Interviewer: The target is the chaperone NapD from Azospirillaceae: MTAPPTRPDTAAGELHIASLLVQVRPDREAAVRTALAAMPGTEIALQERAKMVVTLEGPDEGWIAGRMSDIQHLDGVLAALLVFHHAGPAEAGAI

The starting nanobody, numbered sequentially, is: QVQLVESGGGSVQAGGSLRLSCAASGSTFRIYQMGWFRQAPGKEREGVAALLRGGGSTYYANSVKGRFTVSLDNAKNTVYLQMNSLKPEDTALYYCAAARYVLSLEPEESDYNYWGQGTQVTVSA

The predicted pose of the binder on its target:
């Protein structure tokens, strides 16, 4: 079930989608929301109190890892765990 | 706000085919996964098929692999479920669902944010 190797992740037309489970300090929820809203390719898909599901959409694995690090280092973020990652064609744009 | 409308349900004899449609409207740019679920009387709703944004990956429950195909018509914002070689066990209310995030390719009901009204499929022996 492994995908065959492809060109290094410089290929135009790939889209990486990732989901993070993010836990924040309760007194920092608004500030973290504001910081996440300022990050391109980053969206809060669900929030229940101080727990968030954050979706990342970017061009390659390195971009995903960098954004995860950015989120993990936000003041008020207690944990940011990668729970889903998929790479697929970027060109199919609807739905 | 996303609205989902299913159609294409009906009655068919075993071995027959049906194609279900799910037309999506509203803020569809926020949808990362579309799924088909079904619920037979007295049973829990189960995931049948799913399609990741852009059609790049699909999932099928083992009970339907090789018989059902999920596909996408981008121009119409419509997802289809082609059901071939239908069996009486496929009788159920079929739901289209959409998710704003993806935690697994295998669909989990609690991960889906938007649901259609359901369309009945009845397969007689």
């Amino acid at each position: 079930m492994t995908a065959p190797p492809t060109r290094p992740d410089t290929a135009a037309g790939e889209l990486h989608i990732a989901s993070l489970l993010v836990q924040v300090r309760p007194d920092r929820e608004a500030a973290v929301r504001t910081a996440l809203a300022a990050m391109p390719g980053t969206e809060i898909a669900l929030q229940e109190r101080a727990k968030m599901v954050v979706t990342l959409e970017g061009p390659d694995e390195g971009w995903i890892a960098g954004r995860m690090s950015d989120i993990q280092h936000l003041d008020g973020v207690l944990a940011a765990l990668l729970v889903f990652h998929h790479a697929g064609p970027a060109e199919a744009g609807a739905i | 706000q996303v609205q989902l409308v299913e159609s294409g349900g009906g009655s068919v004899q075993a071995g027959g085919s049906l194609r279900l449609s799910c037309a999506a409207s509203g803020s569809t740019f926020r949808i990362y996964q579309m799924g088909w679920f079904r619920q037979a009387p007295g049973k829990e709703r189960e995931g049948v098929a799913a399609l990741l944004r852009g059609g790049g990956s699909t999932y099928y429950a083992n009970s339907v692999k090789g018989r059902f195909t999920v596909s996408l018509d981008n121009a119409k914002n419509t997802v289809y479920l082609q059901m071939n070689s239908l069996k009486p066990e496929d009788t159920a209310l079929y739901y289209c669902a959409a998710a704003r995030y993806v935690l697994s390719l295998e669909p989990e009901e609690s991960d889906y944010n938007y649901w259609g009204q359901g369309t009945q499929v009845t397969v007689s022996a």

Designer: All structures here are modeled, so every effect on binding is a prediction rather than a measurement.

Interviewer: What happens with Leu52Trp and Gly54Ser in the binder's CDR2?

Designer: They bring a predicted loss. Leu52 packs against target His86 and Gly54 grazes target Ala92, but the mutant has no reliable pose. Both residues grow, so crowding is possible.

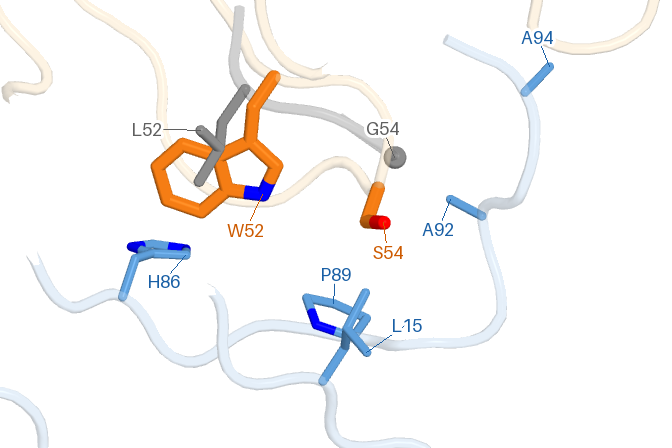
Leu52Trp and Gly54Ser overlaid on the parent pose near target His86 and Ala92, with old side chains gray, new ones orange and target residues blue. Dashes in these pictures mark polar contacts in a single prediction; some don't hold up in repeat predictions, and the text doesn't count them.

Interviewer: And Gly54Ser with Tyr101Trp in CDR3?

Designer: This mutant is less likely to bind, by the model, and its placement is uncertain. Tyr101 lies against target Ala45, Leu46 and Val53. Tryptophan may fit that hydrophobic patch poorly, though Gly54Ser, common to both mutants, could be responsible.

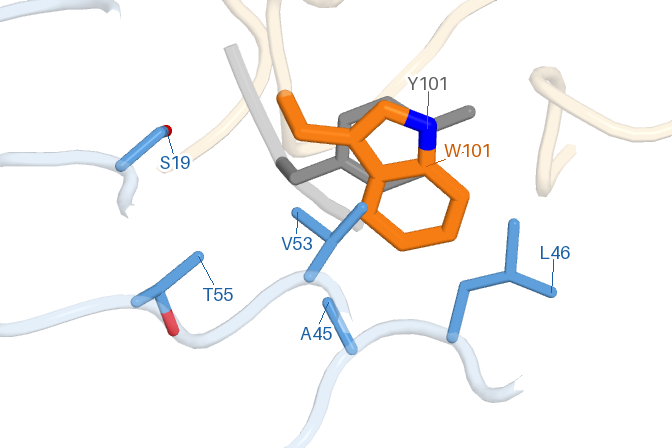
Tyr101Trp near target Ala45, Leu46 and Val53.

Interviewer: What about Val102Ile and Leu105Val, both in CDR3?

Designer: Predicted binding is essentially unchanged. Both positions still pack against target Phe84, and 102 keeps its backbone hydrogen bond to target Ser19, suggesting that similar branched hydrophobic residues serve here. Binder Arg53 adds contacts with target Gly93, but the parent sequence stays.

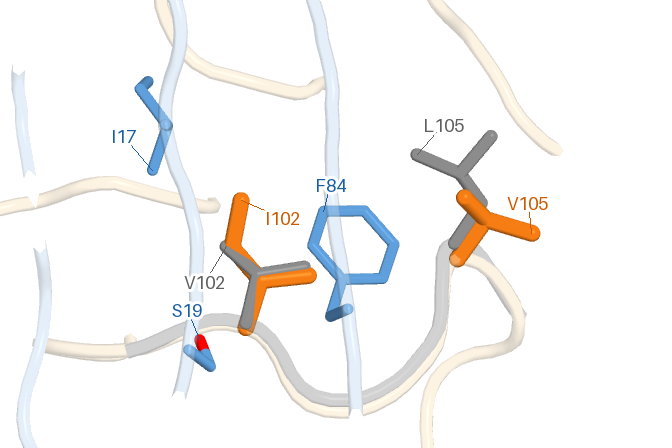
Val102Ile and Leu105Val near target Ser19 and Phe84.

Interviewer: How do Ile31Val and Tyr32Ser fare in CDR1?

Designer: They are predicted to diminish binding. Ile31 only brushes target Ile95, whereas Tyr32 packs against target Ile17 and Thr55 and hydrogen-bonds to target Glu57. Serine probably cannot cover that surface, although no dependable pose emerges to show it.

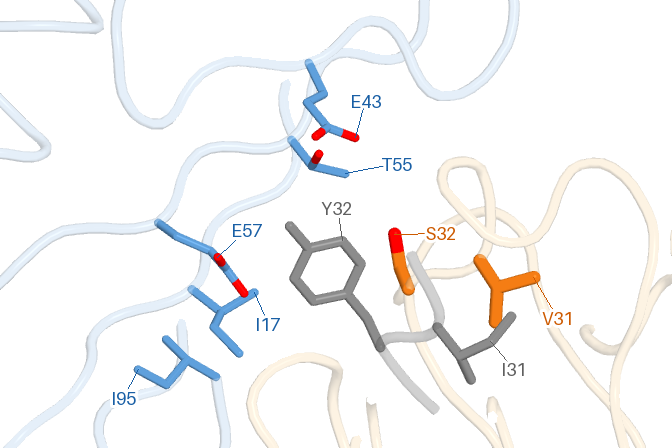
Ile31Val and Tyr32Ser near target Ile17, Thr55, Glu57 and Ile95.

Interviewer: Take Arg30Gln in CDR1 with Ser104Tyr in CDR3.

Designer: That is a predicted loss, with the binding position unresolved. Neutral glutamine cannot reproduce Arg30's salt bridge with target Glu43. Tyrosine also adds bulk where Ser104 skims target Phe84, so either replacement could matter.

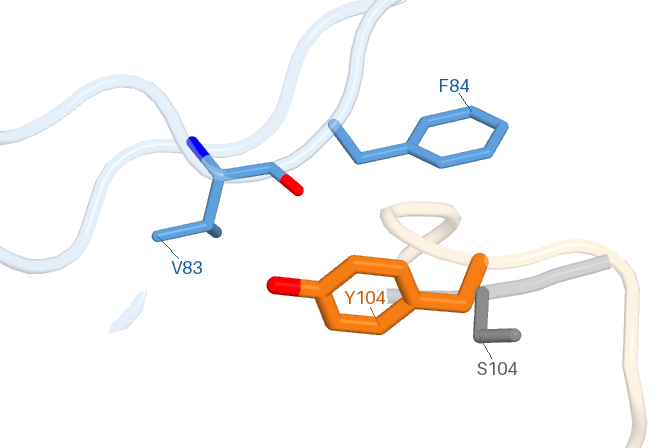
Ser104Tyr overlaid on the parent pose near target Val83 and Phe84.

Interviewer: What do Ile31Leu and CDR3's Tyr112Ala do?

Designer: They give a predicted gain, and this mutant becomes the parent sequence. Leu31 packs against target Ile95, which isoleucine hardly reached, perhaps because leucine branches farther from the backbone. Position 112 has no lasting target contact either way, but could contribute indirectly.

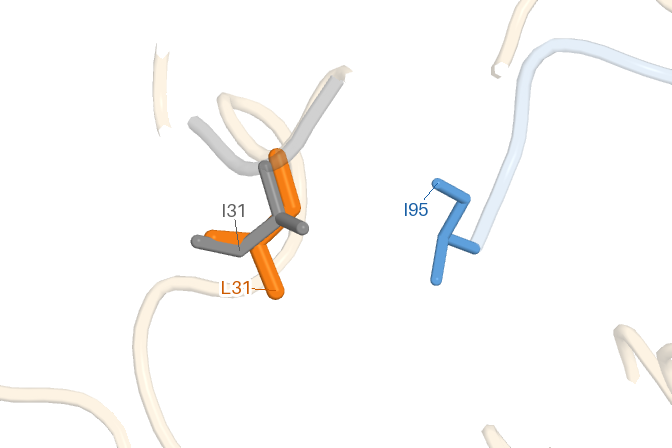
Ile31Leu beside target Ile95.

Interviewer: On that parent, what about Arg30Leu and Val102Lys?

Designer: The mutant is much less likely to bind, by the model, which cannot place it reliably. Leucine forfeits the salt bridge with target Glu43, while lysine brings charge where valine packed against target Phe84. Both seem chemically mismatched.

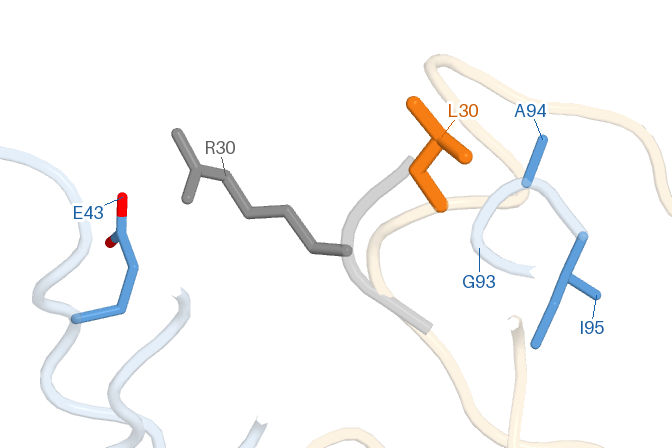
Arg30Leu overlaid on the parent pose near target Glu43.

Interviewer: And Tyr32Leu with Gly55Ala in CDR2?

Designer: Predicted binding holds about level, so the parent sequence stays. The pose shifts, and Leu32 keeps target Thr55 but loses target Ile17 and Glu57. Position 55 trades a backbone hydrogen bond to target His86 for packing against target Gly88. Binder Arg53 loses its salt bridge with target Glu57, and packing on target Ile95 thins. New contacts may compensate, with binder Gly54 hydrogen-bonding to target Glu91 and binder Ser57 meeting target His86.

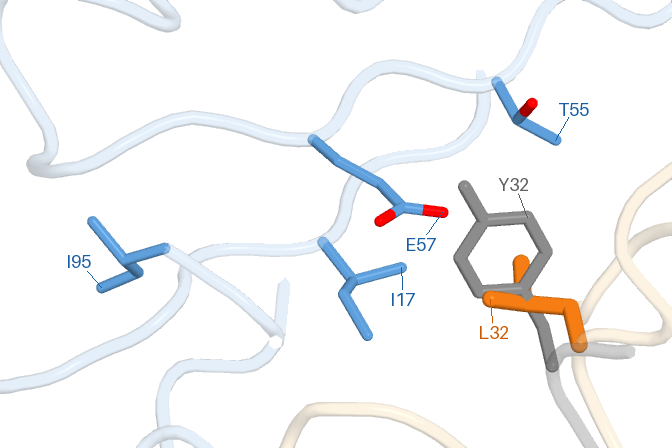
Tyr32Leu near target Ile17, Thr55 and Glu57.

Interviewer: What comes of Gly54Thr and Val102Arg?

Designer: A large predicted loss, without a trustworthy pose. Gly54 lightly touches the target's Gly88, Pro89, Ala92 and Gly93, where branched threonine might fit awkwardly. Arginine, like lysine earlier, puts charge at the hydrophobic contact with target Phe84.

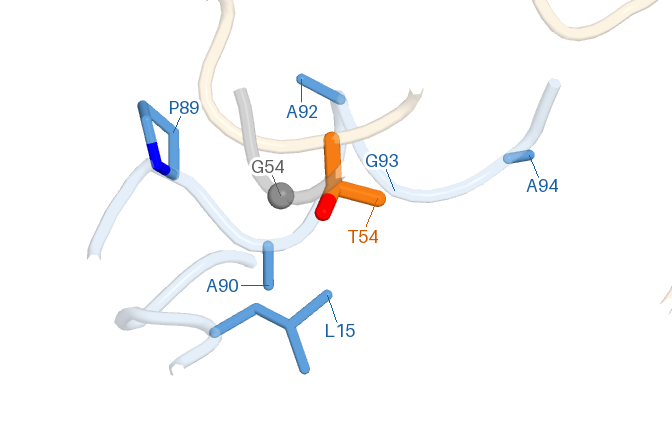
Gly54Thr overlaid on the parent pose near target Pro89, Ala92 and Gly93.

Interviewer: How about Tyr32Gly with Tyr101Thr?

Designer: Together they are predicted to diminish binding sharply, and no convincing complex emerges. Two rings disappear, one from target Ile17 and Thr55, the other from target Ala45, Leu46 and Val53. The smaller residues probably leave both surfaces poorly covered.

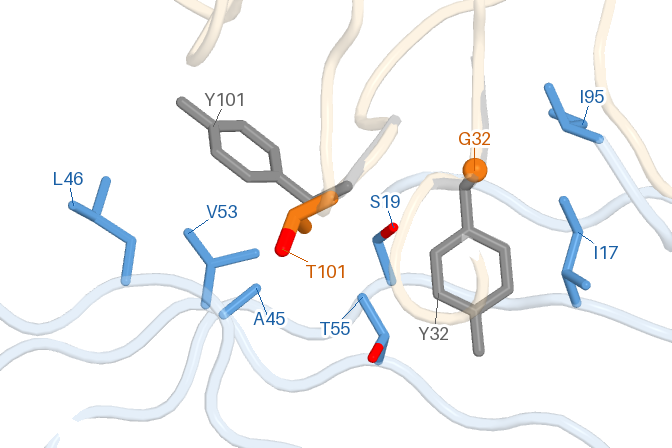
Tyr32Gly and Tyr101Thr overlaid on the parent pose near target Ile17, Ala45, Leu46, Val53 and Thr55.

Interviewer: What of Gln33Glu in CDR1 and Arg53Lys in CDR2?

Designer: By the model, this mutant is far less likely to bind, and its pose is uncertain. In the parent sequence, Arg53 forms a salt bridge with target Glu57 and packs against target Ile95, which Gln33 only brushes. Lysine keeps the charge but changes its geometry, while glutamate adds negative charge near a hydrophobic residue. Their effects cannot be separated.

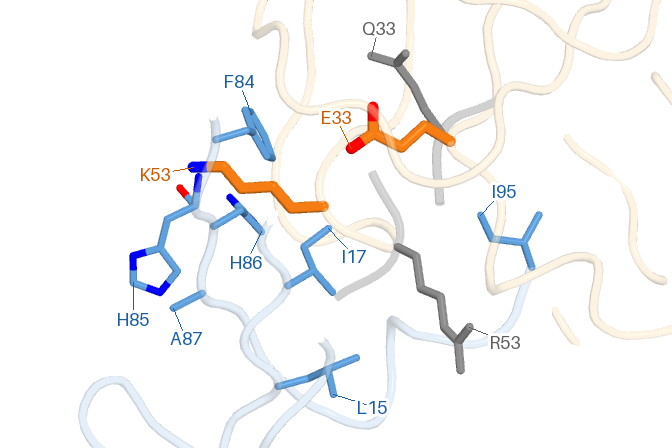
Gln33Glu and Arg53Lys overlaid on the parent pose near target Ile17, His86 and Ile95.

Interviewer: And Leu52Ser with Val102Gly?

Designer: The predicted loss is large, with no settled pose. Both original side chains pack against target Phe84, and Leu52 also meets target His86. Shrinking them presumably strips hydrophobic cover from these rings, and glycine may loosen the backbone that hydrogen-bonds to target Ser19.

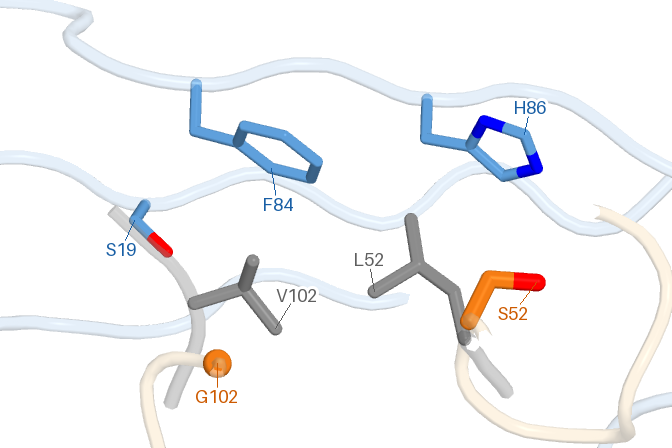
Leu52Ser and Val102Gly overlaid on the parent pose near target Ser19, Phe84 and His86.

Interviewer: What happens with Gly54Tyr and Leu105Gly?

Designer: They are predicted to diminish binding. Tyr54 gains packing against target Leu15 and Ile17 and a backbone hydrogen bond to target His86. However, Gly105 hardly reaches target Phe84, where leucine packed, and binder Arg53 loses its salt bridge with target Glu57. Those losses may outweigh the additions.

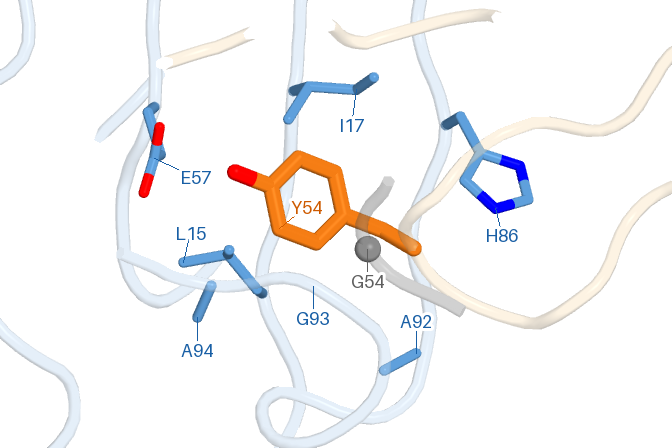
Gly54Tyr near target Leu15, Ile17 and His86.

Interviewer: How do CDR1's Phe29Gln and Gly54His fare?

Designer: They yield a large predicted gain, making this the parent sequence. Like tyrosine, His54 reaches target Leu15 and Ile17 and makes a backbone hydrogen bond to target His86. This time binder Leu105 is retained, and binder Leu103 gains packing against target Val83. Binder Met34 and Arg53 lose target Ile95, and the latter's salt bridge goes too. A ring at 54 plausibly fills space that glycine leaves empty. Position 29 has no steady target contact before or after, but histidine cannot take sole credit.

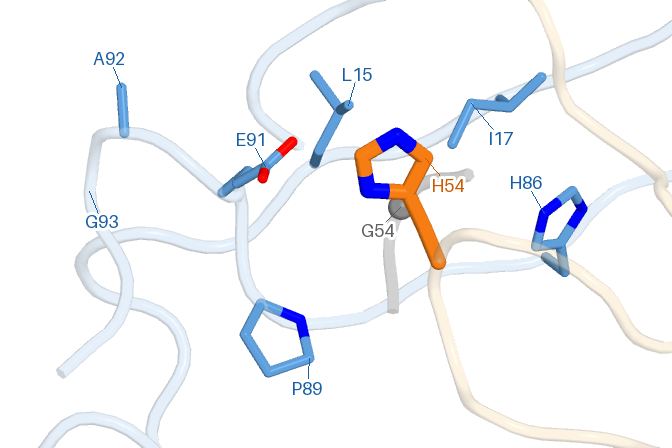
Gly54His near target Leu15, Ile17 and His86.

Interviewer: From there, what about Gln29Arg with Ser110Asp in CDR3?

Designer: This pair is predicted to boost binding and becomes the parent sequence. Unlike glutamine, Arg29 engages the target, forming a salt bridge with its Glu57. That may outweigh repulsion from nearby target Arg7 and binder Leu103's lost packing. Position 110 stays without steady target contact, so its contribution is unclear.

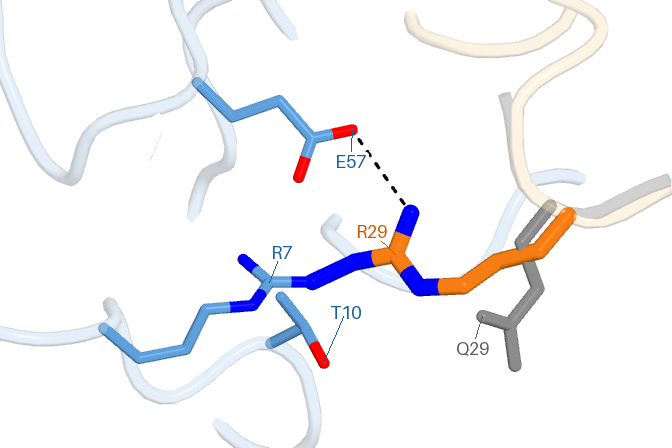
Gln29Arg near target Arg7 and Glu57.

Interviewer: And Arg53Leu with Tyr101Phe?

Designer: The result is a predicted loss, which the contacts do not explain. Phe101 keeps tyrosine's packing against target Ala45, Leu46 and Val53. Arg53 only skims target Ala92 and Gly93, whereas Leu53 packs against target Ile95, and binder Asn113 gains a hydrogen bond to target Ala45's backbone.

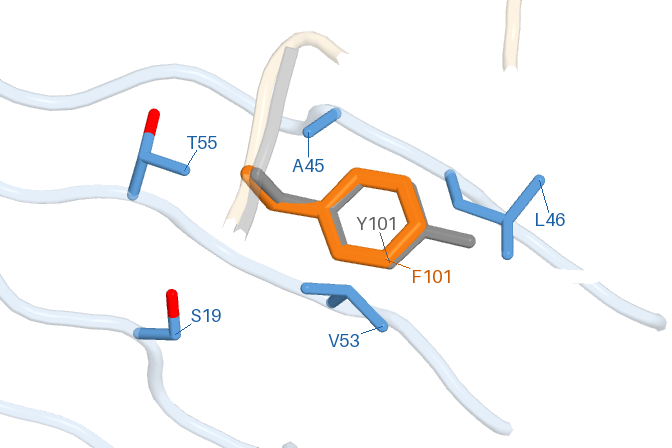
Tyr101Phe near target Ala45, Leu46 and Val53.

Interviewer: Which design comes out best overall?

Designer: The one carrying Phe29Arg, Ile31Leu, Gly54His, Ser110Asp and Tyr112Ala, a large predicted gain over the start with a confidently modeled interface: QVQLVESGGGSVQAGGSLRLSCAASGSTRRLYQMGWFRQAPGKEREGVAALLRHGGSTYYANSVKGRFTVSLDNAKNTVYLQMNSLKPEDTALYYCAAARYVLSLEPEEDDANYWGQGTQVTVSA

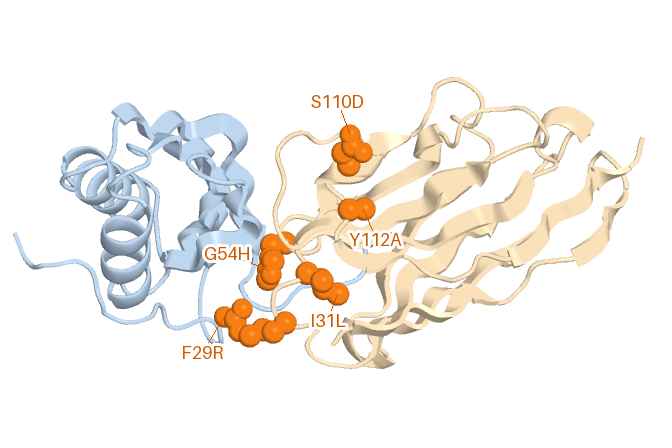
The final complex, with the target pale blue, the binder pale orange and side chains that differ from the start as orange spheres.

Interviewer: What does this target want from a binder?

Designer: The predictions favor hydrophobic cover for its strands, with positive charge beside its glutamates. Binder Tyr101 covers target Ala45, Leu46 and Val53. Binder Leu52 and Val102 cover target Phe84, with Val102's backbone bonding to target Ser19. Binder His54 reaches target Leu15 and Ile17 and, in the final design, hydrogen-bonds to the backbone of target Pro89, while framework Asn74 bonds to that of target Ala92. Binder Arg29 and Tyr32 engage target Glu57, and binder Arg30 sits against target Glu43.

Since replacements come in pairs, the cautions are tentative. The predictions favor keeping Arg30, Arg53 and Tyr101 and a sizable side chain at 32. They disfavor charge or glycine at 102, serine or tryptophan at 52, serine or threonine at 54, and glycine at 105.